User: The target is a lipoprotein from Actinomycetes, possibly just one domain of it. Its binding site consists mostly of strands and loops, with a helical stretch near the N-terminus. The binder is a 67-residue minibinder.

Target sequence: MWSITSQPVFRRFVATFAVSAALTATSGCTVPIEAVAGISVSGDGHLLGVMMVCGHHVDGATLYVDDADADKTVTVGSWTADHPLTSGLATWTLDSPATGWTATRSLTPLTTKTTYALYGWTKDNSSSSSSVSFTLADRDGLTPGNVLYEKISNSGDESAVTVSLAEFKAKACDNV

Starting binder: RILGVMFLPREGKRRAYIYIPIEVDDDESDDEIHDEVKELFLEYKEKYGVESGLVLDENNNVLFKFR

How should I read the trials?

Reply: Every structure and effect comes from comparing computed models of the complex, so nothing is measured. Each trial edits the current lead, initially the starting binder, and is judged against it.

User: Does leucine 63 to glutamate cost us any binding?

Reply: No, predicted binding holds. This binder strand residue hydrogen-bonds to target Thr73 backbone to backbone, which glutamate does as well as leucine. With no gain, the lead stays.

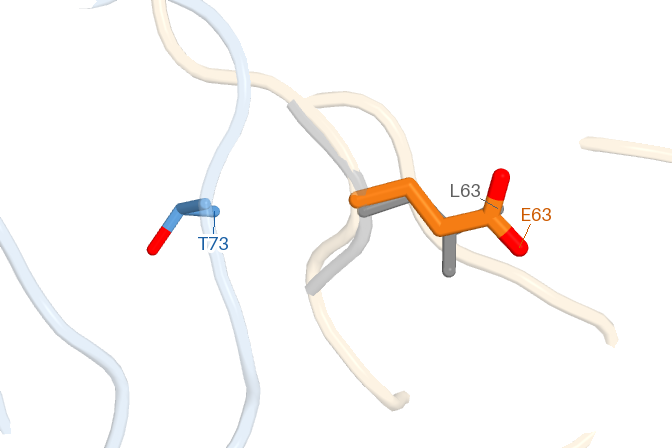
Leucine 63 to glutamate beside target Thr73, with the old side chain gray, the new one orange and target residues blue. These views use one predicted model apiece and draw its polar contacts as dashes; the text follows the consensus of the predictions, so the two can differ.

User: How does binding shift, if at all, with valine 62 to leucine?

Reply: It shifts downward in the prediction. In its binder loop, Val62 nestles against target Tyr64, Thr73 and Tyr119. Leucine keeps the tyrosines but loses the packing with Thr73, and its backbone hydrogen bond moves from target Thr75 to Thr73 as the binder repositions. The longer side chain probably fits less well.

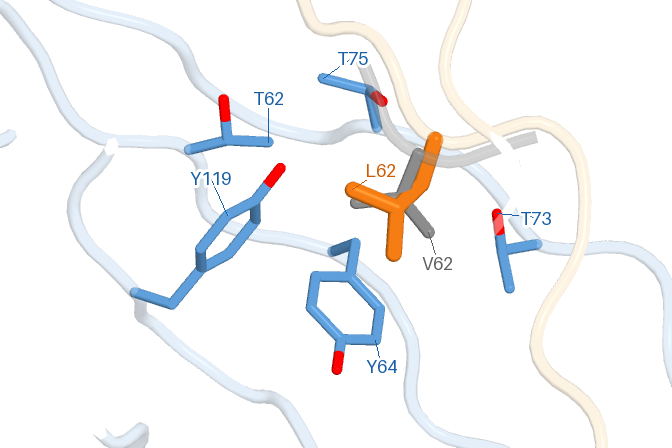
Valine 62 to leucine among target Tyr64, Thr73, Thr75 and Tyr119.

User: Say whether lysine 38 to arginine, together with leucine 40 to phenylalanine, hurts or helps.

Reply: Neither, as modelled. Both sit in the binder's helix. Arg38 keeps the positive charge and the salt bridge to target Asp71, while Phe40 loses leucine's contact with target Leu23. The pose shifts, with no net benefit.

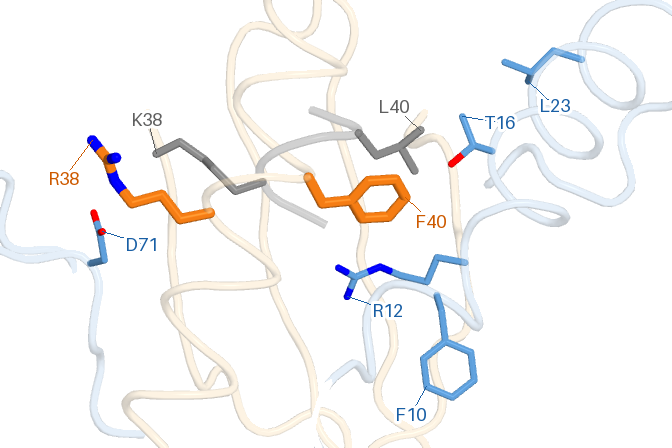
Lysine 38 to arginine and leucine 40 to phenylalanine, with target residues including Leu23 and Asp71.

User: Should aspartate 30 to glutamine bind worse than the current lead?

Reply: No, it is expected to bind about the same. Neutral glutamine gives up the helix's salt bridge to target Lys72, but neighbouring binder Asp31 takes it over, which may compensate.

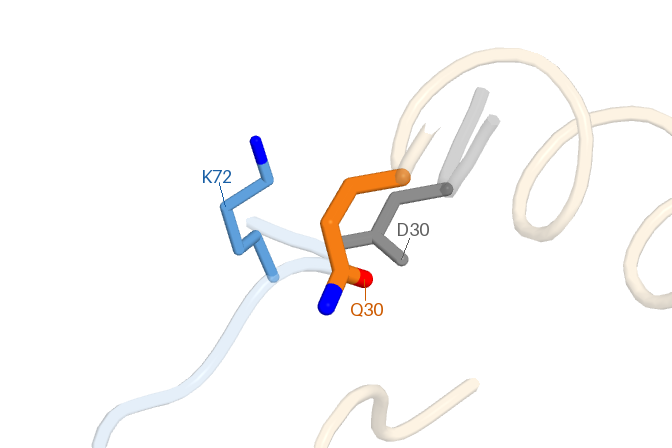
Aspartate 30 to glutamine near target Lys72.

User: Does histidine 34 to glutamate cost us anything?

Reply: Yes, the model predicts a loss of binding. From the binder's helix, His34 rests against target Asp71 and hydrogen-bonds to it. Glutamate only grazes that area, plausibly because the two acids repel. The binder moves, also losing its Lys38 salt bridge to Asp71 and its Leu63 backbone pairing with target Thr73.

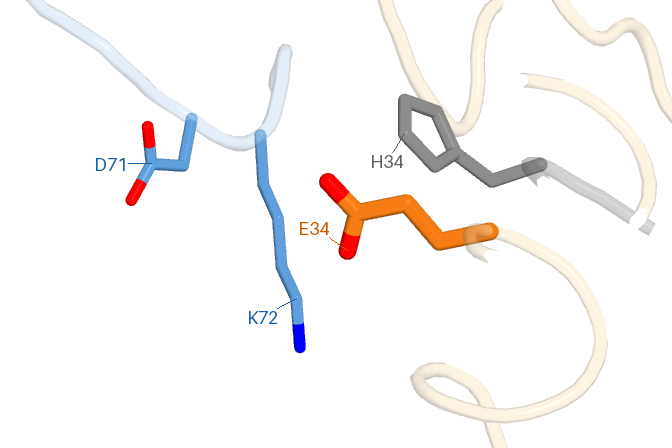
Histidine 34 to glutamate near target Asp71 and Lys72.

User: How does binding shift with glutamate 23 to valine plus glutamate 28 to valine?

Reply: Predicted binding doesn't shift. Both binder glutamates lie at the fringe of the interface. Val23, in a strand, gains a backbone hydrogen bond with target Thr24, and Val28, in a loop, meets target Ala22. Binder Asp30 loses its bridge to target Lys72, perhaps offsetting those gains.

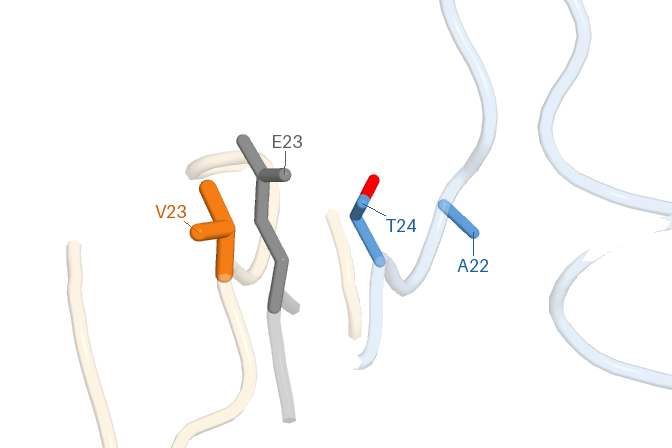
Glutamate 23 to valine beside target Ala22 and Thr24.

User: Does leucine 63 to isoleucine hurt or help?

Reply: Neither, by the prediction. The backbone pairing with target Thr73 survives, as it does with glutamate, suggesting that the side chain matters little here.

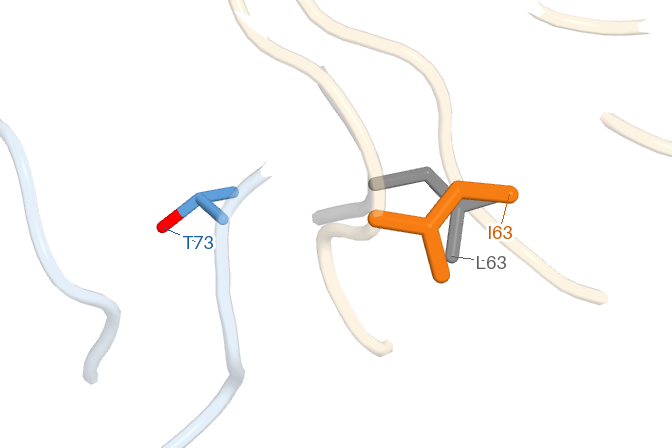
Leucine 63 to isoleucine beside target Thr73.

User: Should valine 62 to arginine bind worse than the current lead?

Reply: Yes, far worse in the prediction. The model cannot place the binder reliably, so there are no new contacts to read. A long, charged side chain probably suits valine's niche by target Tyr64 and Tyr119 poorly. Both larger replacements point to limited room.

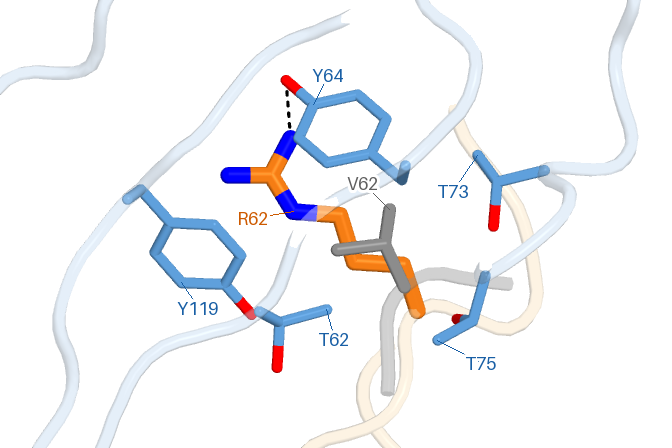
Valine 62 to arginine, with target Tyr64, Thr73, Thr75 and Tyr119.

User: Does asparagine 59 to tryptophan cost any binding?

Reply: No, modelled binding holds. This binder loop position only skims target Trp121, even with the large ring. Elsewhere, binder Arg15 picks up target Asn175 and Val176, without a net gain.

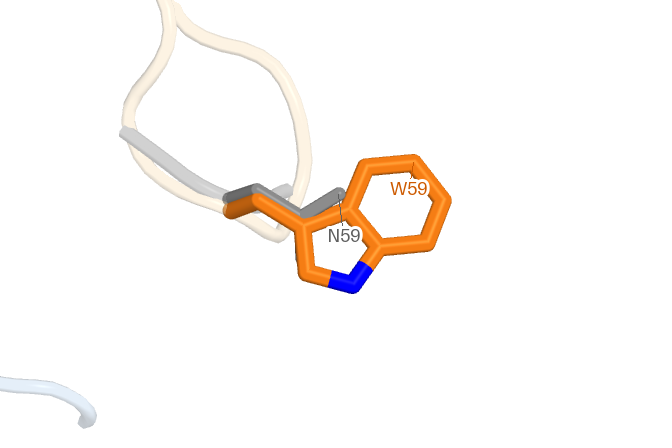
Asparagine 59 to tryptophan, with no target residue near enough to be drawn.

User: What shift comes with alanine 16 to glutamate plus leucine 63 to isoleucine?

Reply: None is predicted. Binder Ala16 lies in a strand, just brushing target Thr30 through Ile33. The longer glutamate reaches Thr30, while Ile63 again keeps its backbone bond to target Thr73. The added contact appears to be worth little.

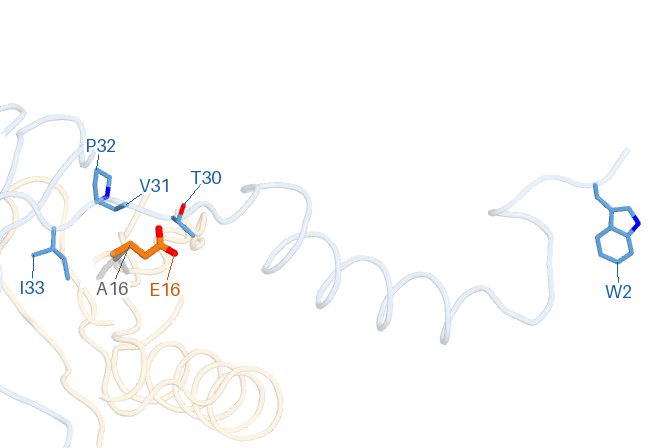
Alanine 16 to glutamate beside target Thr30, Val31, Pro32 and Ile33.

User: Say whether glutamate 23 to isoleucine hurts or helps.

Reply: Neither, as computed. Glutamate's faint contact with target Val19 and Ala22 disappears, and binder Ile22 lets go of target Leu23. This edge of the interface seems to carry little weight.

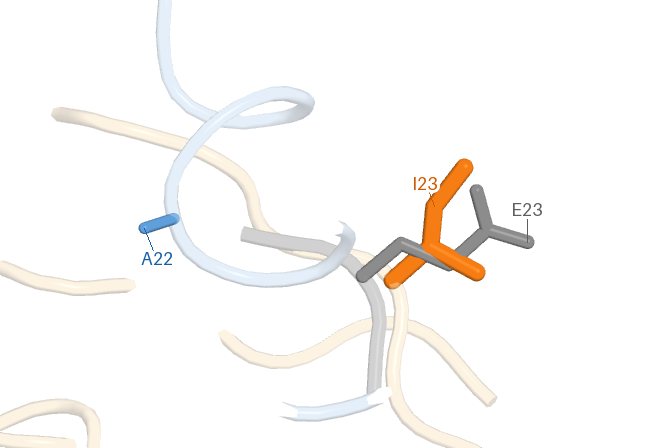
Glutamate 23 to isoleucine near target Ala22.

User: Should asparagine 60 to alanine bind worse than the current lead?

Reply: No, about the same is expected. Binder Asn60, in a loop, leans on target Trp121 and makes backbone hydrogen bonds with target Thr62 and Tyr119. In a shifted pose, alanine keeps Trp121 and Thr62 but loses the Tyr119 bond. Asparagine's amide apparently adds little.

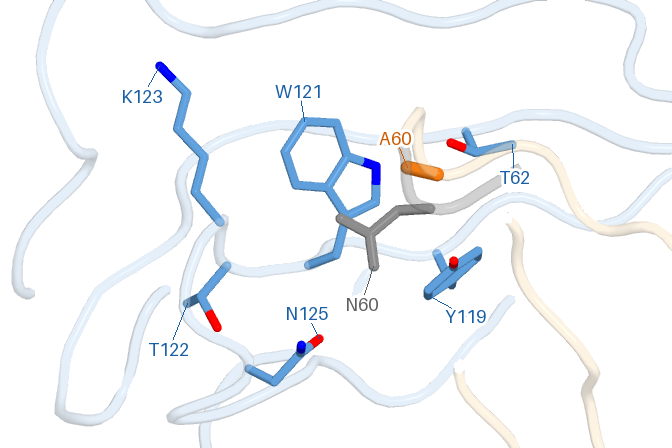
Asparagine 60 to alanine among target Thr62, Tyr119 and Trp121.

User: Does lysine 65 to phenylalanine cost us anything?

Reply: Yes, predicted binding drops. Lys65, in the binder's last strand, lies along target Asp66 and Asp67, hydrogen-bonds to the backbone of Asp67 and Ala70, and pairs backbones with Asp71. Phenylalanine still touches Asp66 and Asp67 and adds target Tyr64, but those hydrogen bonds vanish. This acidic loop seems to prefer a positive hydrogen-bond donor to a nonpolar ring.

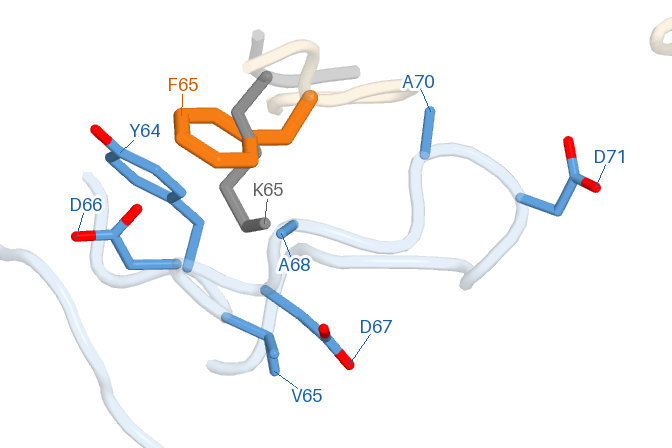
Lysine 65 to phenylalanine beside target Tyr64, Asp66, Asp67, Ala70 and Asp71.

User: How does binding shift with tyrosine 48 to tryptophan plus asparagine 60 to aspartate?

Reply: It shifts sharply downward in the prediction, and no trustworthy placement emerges. Binder Tyr48, in the helix, has no lasting target contact, while Asn60 sits against target Trp121. A negative charge there might be unwelcome, or the bulkier Trp48 might disturb the binder's fold. The trial cannot separate the two.

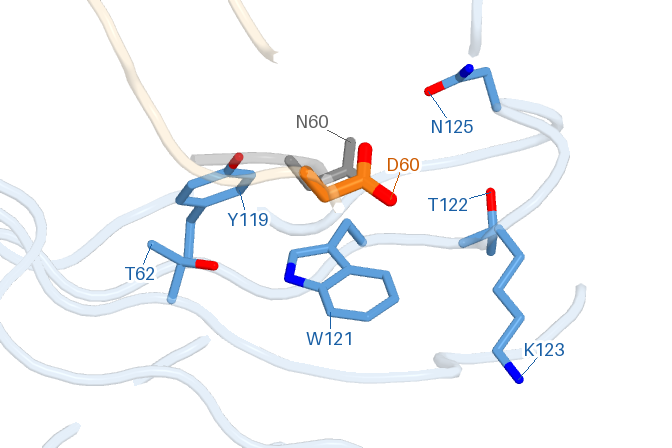
Asparagine 60 to aspartate, with target Thr62, Tyr119, Trp121, Lys123 and Asn125.

User: Does phenylalanine 66 to isoleucine, with arginine 67 to asparagine, hurt or help?

Reply: It hurts badly, as modelled. At the binder's C-terminus, Phe66 lies against target Asp71 and Arg67 forms a salt bridge with target Asp66. Ile66 loses contact, and Asn67 merely brushes target Ala70. The pose changes, and the salt bridges to target Asp71 and Lys72 go too. This end probably anchors the binder, though neither edit can be blamed alone.

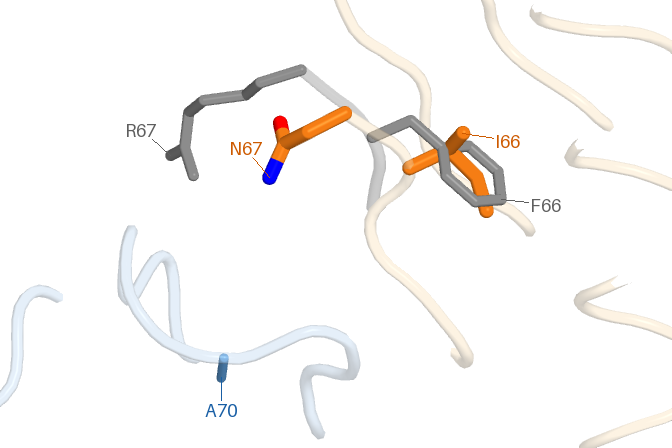
Phenylalanine 66 to isoleucine and arginine 67 to asparagine near target Ala70, with the old binder laid onto the new pose.

User: Should asparagine 60 to lysine bind worse than the current lead?

Reply: No, it is predicted to bind better, and it becomes the current lead. Lys60 keeps target Thr62 and Trp121, and although it drops the Tyr119 bond, it extends along target Lys123 and hydrogen-bonds to Asn125 and the backbone of Thr122. The binder resettles, bringing its Tyr17, Leu54 and Leu56 against target Tyr119. Lysine's reach and terminal amine, which the shorter residues tried here lack, likely explain the gain.

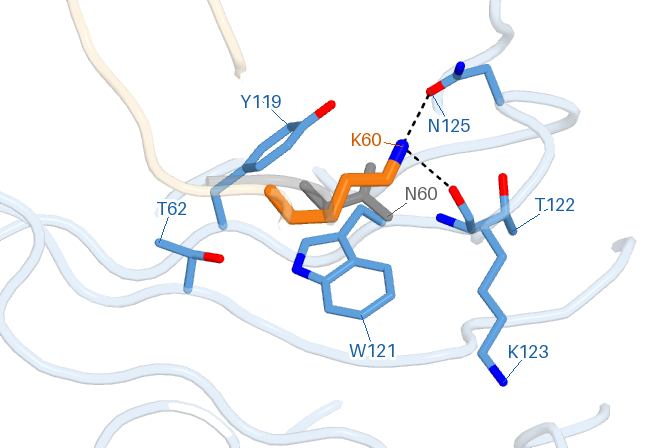
Asparagine 60 to lysine among target Thr62, Trp121, Thr122, Lys123 and Asn125.

User: Does tyrosine 19 to phenylalanine cost any binding?

Reply: No, computed binding holds, and the lead stays. Removing the hydroxyl from this binder strand residue removes a hydrogen bond to target Asn125. Despite a shift in pose, the ring still lies against target Val31 and Asn125, and the backbone still pairs with Cys29. The hydroxyl appears dispensable.

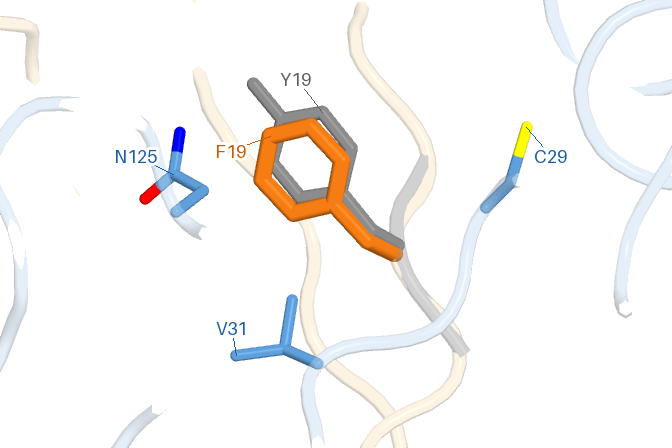
Tyrosine 19 to phenylalanine beside target Cys29, Val31 and Asn125.

User: How does binding shift with proline 9 to arginine plus phenylalanine 64 to glutamine?

Reply: It shifts upward in the prediction, making this the current lead. The edited residues' own contacts don't explain why: position 9, in the binder's first strand, has no lasting target contact before or after, and Gln64 largely gives up phenylalanine's packing against target Asp71 and Lys72. The pose changes, however, and binder Arg10 now hydrogen-bonds to the backbone of target Ser155 and Gly156, while some backbone bonds to target Ile33 and Thr73 are lost. Replacing rigid proline may free its neighbour, but neither edit is tested alone.

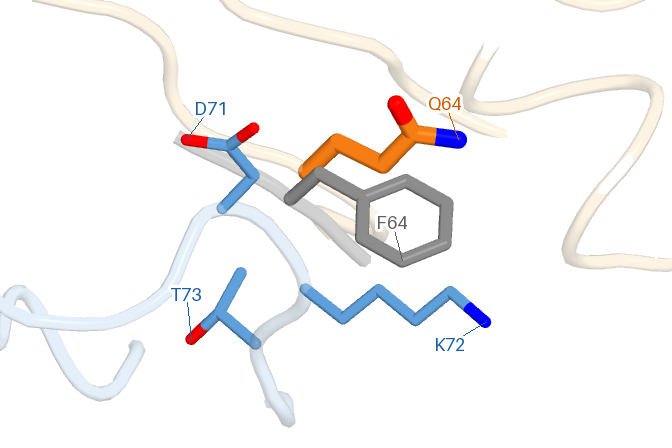
Phenylalanine 64 to glutamine beside target Asp71, Lys72 and Thr73.

User: Which design is best overall?

Reply: The one carrying proline 9 to arginine, asparagine 60 to lysine and phenylalanine 64 to glutamine. It is predicted to bind better than the start, with a confidently modelled interface.

Final binder: RILGVMFLRREGKRRAYIYIPIEVDDDESDDEIHDEVKELFLEYKEKYGVESGLVLDENKNVLQKFR

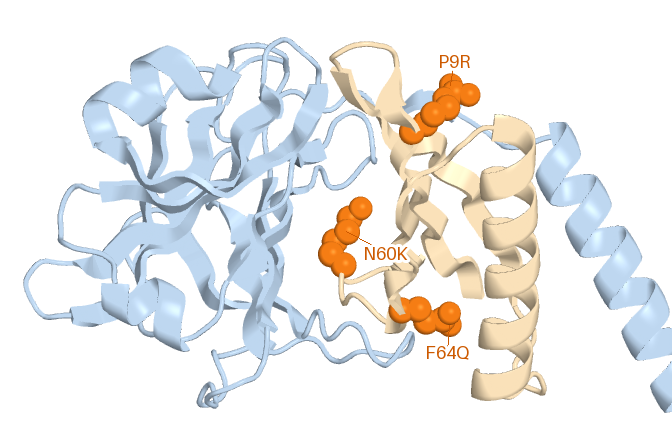
The final complex, with the target pale blue, the binder pale orange and the side chains that differ from the start as orange spheres.

User: What does this target want from a binder?

Reply: The predictions favor backbone pairing along two stretches: binder Tyr17 and Tyr19 with target Val31 and Cys29, and binder Leu63 and Lys65 with target Thr73 and Asp71. Position 19 accepts either ring tried, and position 63 tolerates quite different side chains.

Around the target's acidic Asp66 to Asp71 loop, they favor hydrogen-bond donors and positive charges: binder His34, a basic residue at 38, Lys65, and the Phe66 and Arg67 pair left intact. By target Tyr64, they favor compact valine at binder position 62, and by target Trp121, a long, donating lysine at 60. Arg9 and Gln64 are favored as a pair, accompanied by binder Arg10 reaching target Ser155 through Asp157.

They disfavor glutamate at binder position 34, larger side chains at 62, phenylalanine at 65, and Trp48 combined with Asp60. Extra hydrophobic surface at fringe positions 23, 28 and 59 brings no predicted gain.